A nanobody for an acidic patch on a Fido domain

How does a binder grip a surface where carboxylates sit among hydrophobic side chains? Covering the hydrocarbon is favorable, but it also strips water from the neighboring acids, which carries a cost. That is the problem posed by our target, a Fido domain-containing protein from Corynebacterium. Every structure and binding outcome here comes from a computer prediction, and nothing has been measured in an experiment.

Here is the target: MNHYCLPPEEVIELNRQLIANDFNVLDRGKLEGALAAPIQTFGRQYLISSVFGRTAELLMMLINAHAFSDGNKRTAWVCAVTYLNLEGFDLVEIDAEVVADFVEDVALDLHDRDSIAVWFADHLA

And here is the starting nanobody: QVQLVESGGALVQPGGSLRLSCAASGFAVSDAVMRWYRQAPGKEREWVAGMAPGSPKSSYEDSVKGRFTISRDDARNTVYLQMNSLKPEDTAVYYCNVLKRSSYWGQGTQVTVSS

A model of the two together, with the target as the first chain:
Amino acid sequence: MNHYCLPPEEVIELNRQLIANDFNVLDRGKLEGALAAPIQTFGRQYLISSVFGRTAELLMMLINAHAFSDGNKRTAWVCAVTYLNLEGFDLVEIDAEVVADFVEDVALDLHDRDSIAVWFADHLA
Amino acid sequence: QVQLVESGGALVQPGGSLRLSCAASGFAVSDAVMRWYRQAPGKEREWVAGMAPGSPKSSYEDSVKGRFTISRDDARNTVYLQMNSLKPEDTAVYYCNVLKRSSYWGQGTQVTVSS
Repeated sequence: MNHYCLPPEEVIELNRQLIANDFNVLDRGKLEGALAAPIQTFGRQYLISSVFGRTAELLMMLINAHAFSDGNKRTAWVCAVTYLNLEGFDLVEIDAEVVADFVEDVALDLHDRDSIAVWFADHLA
Repeated sequence: QVQLVESGGALVQPGGSLRLSCAASGFAVSDAVMRWYRQAPGKEREWVAGMAPGSPKSSYEDSVKGRFTISRDDARNTVYLQMNSLKPEDTAVYYCNVLKRSSYWGQGTQVTVSS
């Protein structure tokens, strides 16, 4: 059983590739915590039983972790989509401006886990 | 089809109050993040306030906190922006916005704050 939604070293490299400026990991512990929390289990069952709920938690946790000097929102988005894809679900093609506004709404605390999960479900291919 | 129609813009004096309305059709306002933006002459459109789906939770741009209140009437499918203690720098066209698979905007309503 995986400890993380995605391997932390792969997420760190993703962030490095996404930014144009100085790269820095500000808080590795918060990064690892954000990658582990959505797939936490009790009695060998996920605490968050829905794939969309786990994807939503991953997105929220990465945005709020502020683990990188730059590109936290973009990294969080790509991680969430990658996790969802690994779990067998693909999103429709979404305009970059729509993605940016959605992630900003999450950062502004205008979404909770349930509303993010619904949003992902509403954008499936 | 998604449509948003703003109304209530007017000329008011500094310190005055105004309530904007955004009548929505094609979706339920309770199901989406509802947002207000504004655009002053010669400036980029800027976010003002937002309201979470299915709850009274809201968020505001710093310069309007404590003066503006976003609210929603689900039965009328309408979103409001109550603007108090208006200042000349609040002069702008105000737009309602919703994010679905696309971003949808109303036509805007003019608010002018001047003596």

We number sequentially along each chain, without an antibody scheme. In the binder's CDR1, V33 lies against target D105, L110 and H111, while R35 forms salt bridges with target D101 and D105. Framework W47 covers target L108. In CDR2, A52 and S59 meet target L110, and K57 pairs with target D109. In CDR3, L99 rests on target V98, D101 and F102, and R101 touches target V92 and hydrogen bonds to the backbone of target D122. Each trial changes the working design, meaning the best binder so far, and is compared with it.

Trial 1 makes the substitutions S59R and L99N, and predicted affinity rises. R59 keeps the contact with target L110, adds a salt bridge to target D109, and both touches target L108 and hydrogen bonds to its backbone. N99 gives up target F102 but stays against V98 and hydrogen bonds to D101, an acid that leucine could only cover. Nearby, binder R101 gains a backbone-to-backbone hydrogen bond with target D95, and binder S102 and S103 bond to target D95 and E97, respectively. These gains seem to outweigh the lost links from binder R35 to target D101 and from binder R101 to target D122. We carry both substitutions forward.

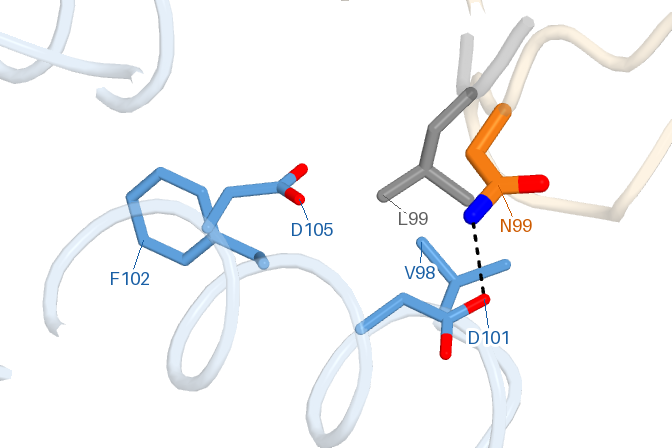
L99N is shown with the old side chain in gray, the new one in orange, and target V98, D101, F102 and D105 in blue. In every panel, a dashed line is a polar contact in that particular model; the discussion ignores those that don't recur across predictions.

Trial 2 tries V33L with R35K, a pair strongly disfavored by the calculation. Leucine touches target D105, L110 and H111 just as valine does, and lysine keeps the salt bridge to D105. Binder R59 no longer rests against target L108, but the contacts do little to explain so large a drop.

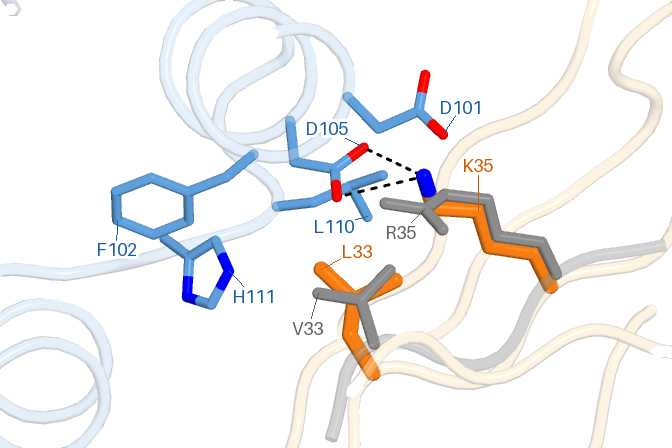
V33L and R35K appear beside target D101, F102, D105, L110 and H111.

In trial 3, K57R and N99L give a much poorer predicted binder. Position 57 trades its salt bridge with target D109 for a hydrogen bond to that residue's backbone. Leucine restores the starting contacts at 99, and the old links of binder R35 and R101 return, while the bonds from binder R101 and S102 to target D95 disappear. This reversal suggests that residue 99 influences how CDR3 sits, although either substitution could cause the drop.

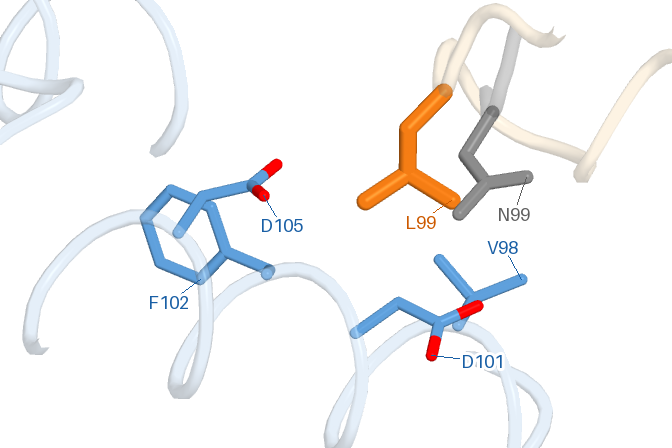
N99L is shown with target V98, D101, F102 and D105.

Trial 4 combines V33Y and K100T, and predicted affinity falls sharply. The variant cannot be placed reliably, so we have no new contacts to read. Tyrosine may be too large for the space valine fills against target D105, L110 and H111. Binder K100 only grazes target V98 and H123, but replacing it removes a positive charge near an acidic surface.

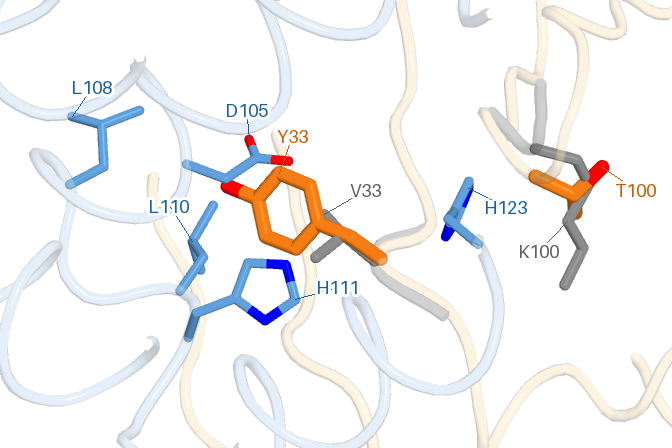
V33Y and K100T are laid onto the earlier pose, near target D105, L108, L110, H111 and H123.

Trial 5, K57T with S102Y, underperforms badly in silico. In the working design, K57 pairs with target D109 and S102 hydrogen bonds to target D95. No dependable arrangement emerges for the variant. Removing a charge at one end of the site and adding bulk at the other may disturb both contacts.

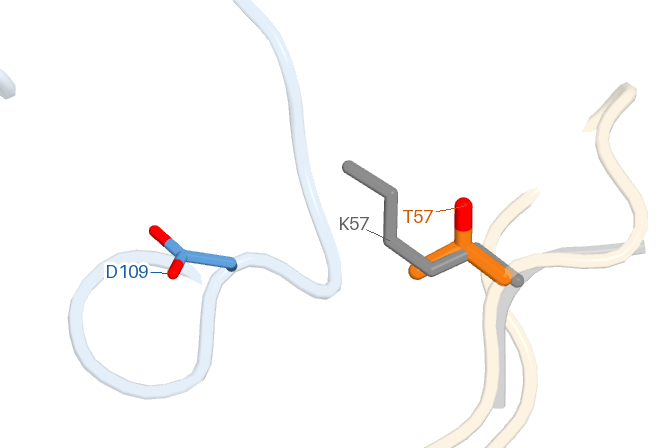
K57T appears with target D109.

Trial 6 introduces R35Q and R101I, which are predicted to diminish binding greatly. The binder's position becomes uncertain. Glutamine cannot reproduce the salt bridge from R35 to target D105, a plausible cost. Isoleucine could in principle keep the backbone bond to target D95, but it removes another positive charge.

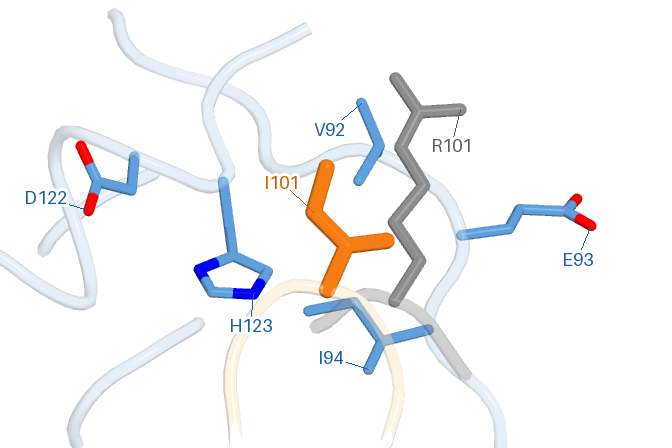
R101I is shown among target V92, E93, I94, D122 and H123.

With P53T and K57Y, trial 7 is heavily disfavored by the calculation, which settles on no clear pose. Binder P53 only brushes target L110, H111 and S115, though its ring may help shape CDR2. Tyrosine at 57 has no charge to offer target D109.

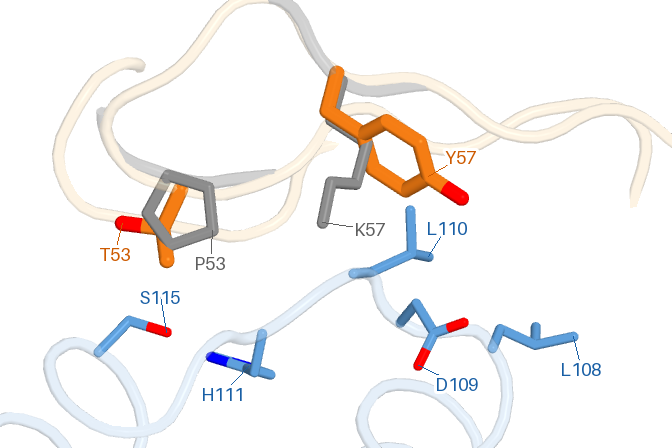
K57Y and P53T appear with target L108, D109, L110, H111 and S115.

Trial 8 makes K100H and R101N, and predicted affinity is essentially unchanged. Histidine settles against target H123, which lysine scarcely reaches. Asparagine loses the contact with target V92 but preserves the backbone bond to target D95. So arginine at 101 is dispensable, at least alongside H100, as we might expect for a bond made by the main chain. The working design stays that of trial 1.

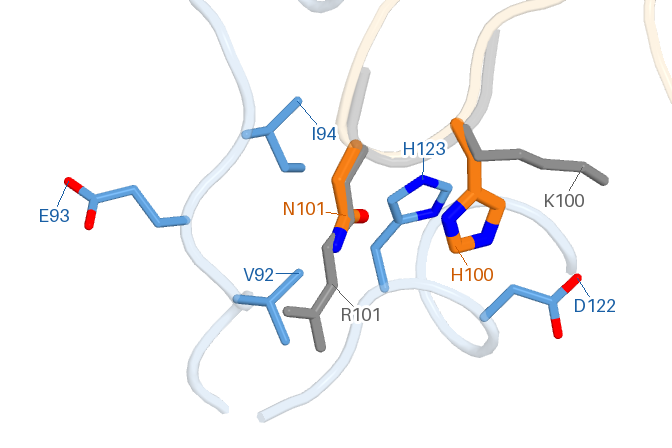
R101N and K100H are shown beside target V92, E93, I94, D122 and H123.

Trial 9 pairs R35Y with S58I, yielding a far poorer predicted binder with no trustworthy placement. Binder S58 has only a glancing contact with target L110, whereas R35 supplies the salt bridge to target D105. Losing that bridge is the likelier cause, though the pairing leaves this open.

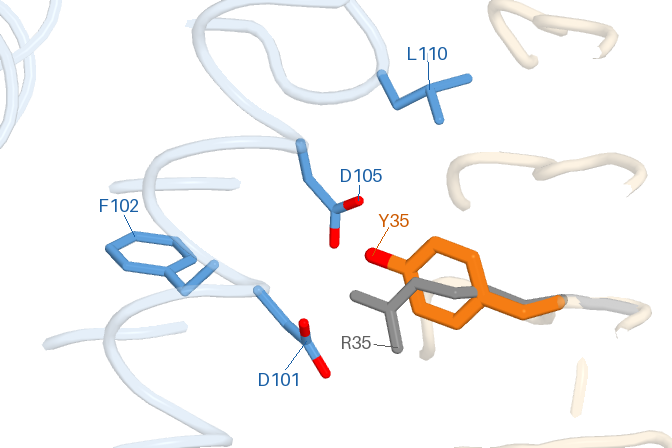
R35Y is laid onto the earlier pose, beside target D101, F102, D105 and L110.

Trial 10 brings K57N and R59V, and predicted affinity falls steeply. Both side chains that paired with target D109 are gone, and the modelled nanobody moves elsewhere. N57 now touches target N2 and P7 and bonds to the backbone of target Y4 and C5, while V59 meets target L86 and E87. Positive charge in CDR2 may help hold the binder at the original site.

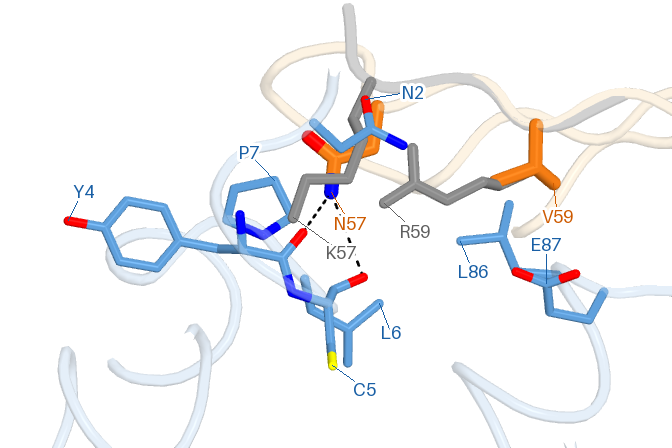
K57N and R59V are shown with the old binder laid onto the new pose, near target N2, Y4, C5, P7, L86 and E87.

In trial 11, A52M with S102K underperforms by a wide margin in silico. Methionine keeps alanine's contact with target L110 and extends to target D112. Lysine loses serine's hydrogen bond to target D95 and merely skims D95 and V98. Covering an acid with methionine may be costly, and the added positive charge finds no salt bridge in return.

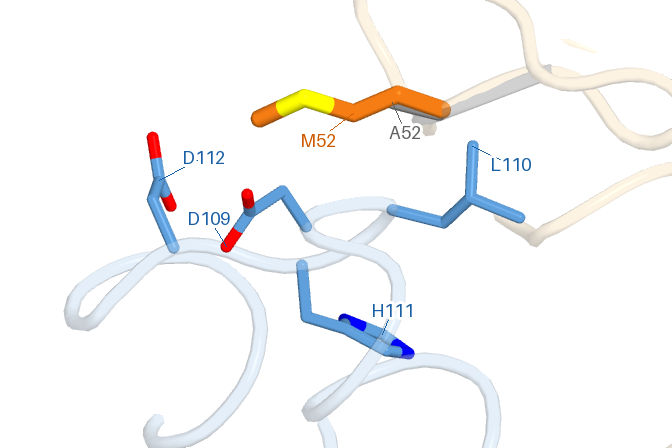
A52M appears beside target D109, L110, H111 and D112.

Trial 12 tests R59W and K100M, which are predicted to diminish binding severely. The pose is unresolved. Tryptophan cannot form arginine's salt bridge to target D109 and may crowd target L108 and L110, while methionine removes a second positive charge.

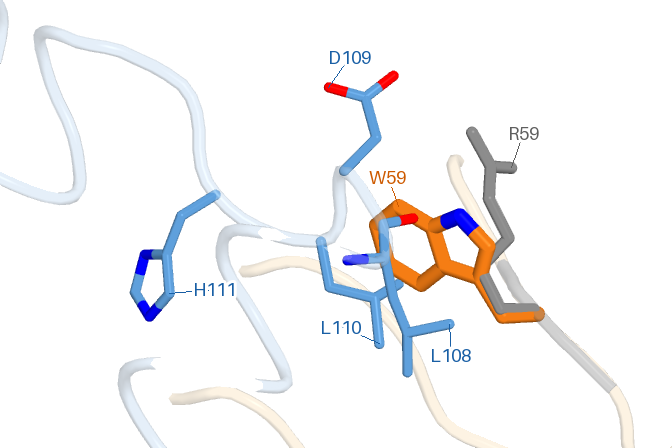
R59W is laid onto the earlier pose, with target L108, D109, L110 and H111.

Trial 13 makes N99L and R101L, and the calculation strongly disfavors them, offering no reliable complex. Leucine at 99 cannot hydrogen bond to target D101. It has also twice coincided with the absence of the backbone bond between binder 101 and target D95, so CDR3 may be losing both attachments.

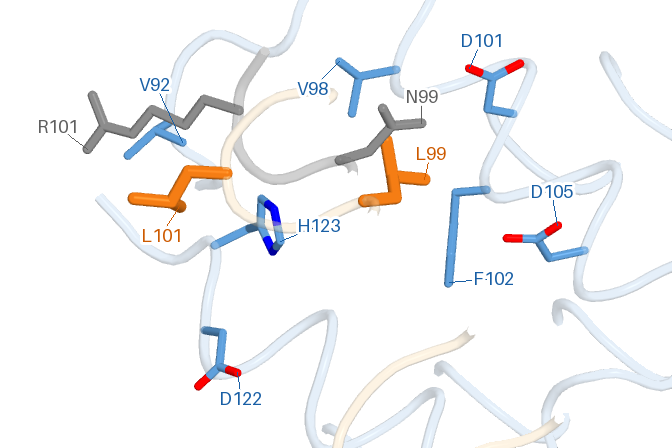
R101L and N99L are shown with target residues including V92, V98, D101 and F102.

For trial 14, the substitutions are P53K and R101Y, and predicted affinity falls a long way. We get no credible pose. Lysine might loosen the proline-containing loop near target L110, or tyrosine might fit poorly where arginine lies along target V92.

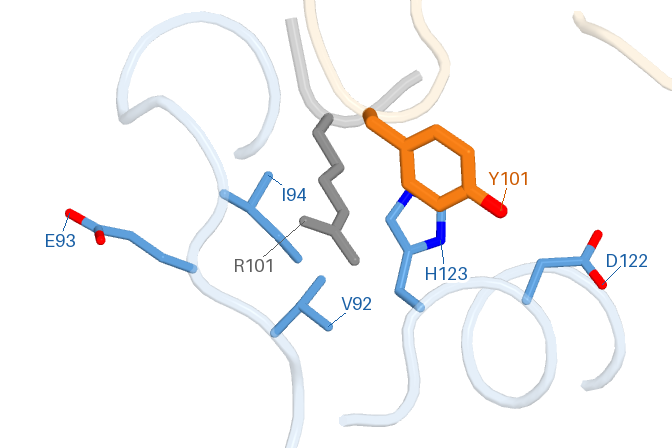
R101Y is laid onto the earlier pose, near target V92, E93, I94, D122 and H123.

Trial 15, P53T with R101Q, is a much poorer predicted binder, again of uncertain placement. Glutamine resembles the asparagine that keeps the bond to target D95 in trial 8, whereas every replacement of binder P53 has accompanied a large loss. That casts suspicion on removing the proline, without isolating it.

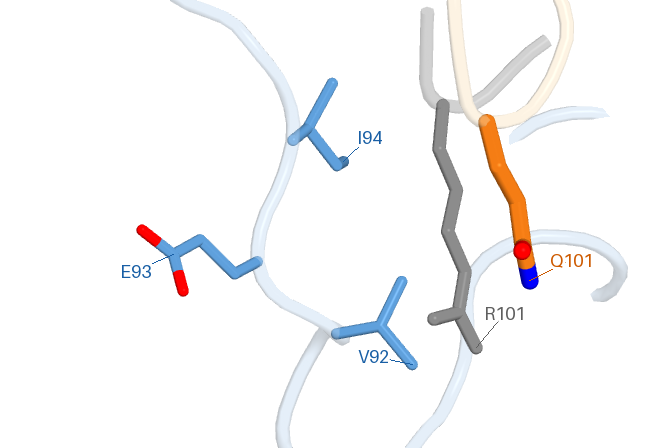
R101Q is laid onto the earlier pose, beside target V92, E93 and I94.

Trial 16 combines R59S and R101T, which are predicted to boost binding. Serine returns to touching only target L110, giving up arginine's contacts with target L108 and D109. Threonine keeps the backbone bond to target D95 but loses target V92, and binder S102 loses its own bond to D95. These losses do not explain the improvement. Perhaps a small, polar, beta-branched residue suits the extended backbone that such pairing often needs, but we cannot separate the two substitutions. Both enter the working design.

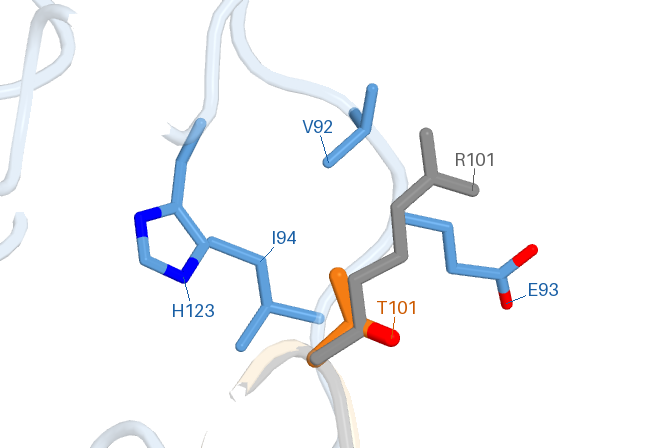
R101T appears with target V92, E93, I94 and H123.

Trial 17 introduces G50R and S102P, and the variant greatly underperforms in silico, with no well-defined pose. Binder G50 lies just within reach of target L110, and S102 of target D95 and V98. Arginine may lack room where glycine sits, and proline may distort the backbone next to binder T101.

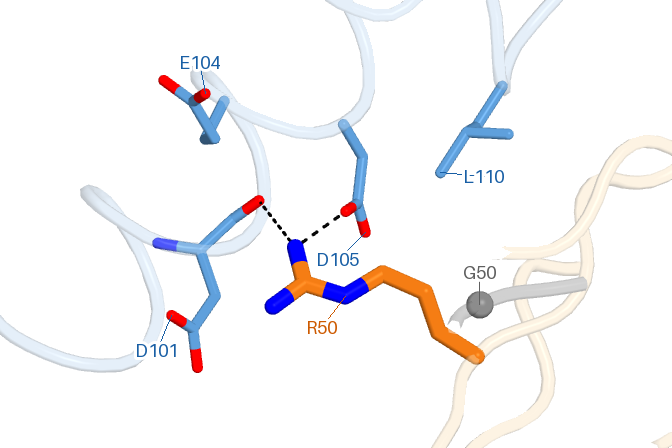
G50R is shown with target D101, E104, D105 and L110.

Trial 18 tries A52I with K57Y, and predicted affinity falls. The old contacts with target L110 and D109 give way to a different binding position. I52 lies against target P7 and L86, while Y57 covers target N2, C5, L6 and P7 and bonds to the backbone of Y4. As in trial 10, relocation accompanies the loss of binder K57, although added bulk at 52 could contribute.

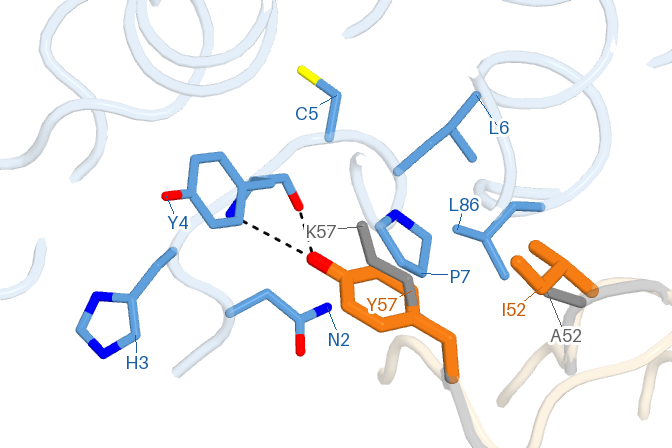
K57Y and A52I are shown with the old binder laid onto the new pose, near target N2 through P7 and L86.

The best design overall is that of trial 16. With position 59 back to serine, it differs from the start only by L99N and R101T. It is a better predicted binder than the starting nanobody, and its interface is modelled with confidence.

Here is its sequence: QVQLVESGGALVQPGGSLRLSCAASGFAVSDAVMRWYRQAPGKEREWVAGMAPGSPKSSYEDSVKGRFTISRDDARNTVYLQMNSLKPEDTAVYYCNVNKTSSYWGQGTQVTVSS

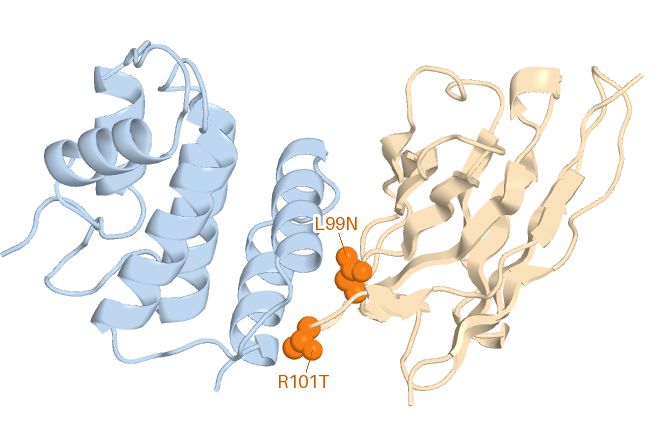
The whole final complex shows the target in pale blue and the binder in pale orange, with the L99N and R101T side chains as orange spheres.

So what does this target want? The predictions favor well-placed partners for its acids: binder R35 in a salt bridge with target D105, K57 against target D109, and N99 hydrogen bonding to target D101 while touching V98. They favor compact side chains around target L110, namely binder V33, A52 and S59, with W47 covering target L108. In CDR3 they favor backbone hydrogen bonds, linking binder K100 to target H123 and T101 to target D95, and a small polar side chain suffices at 101.

Because the substitutions come in pairs, the cautions are inferences. The predictions argue against replacing binder R35, P53 or K57, returning to leucine at 99, crowding target L110, or putting bulky residues or proline at binder 102. Nor do they simply reward positive charge: even on this acidic surface, the favored design has one arginine fewer than the start.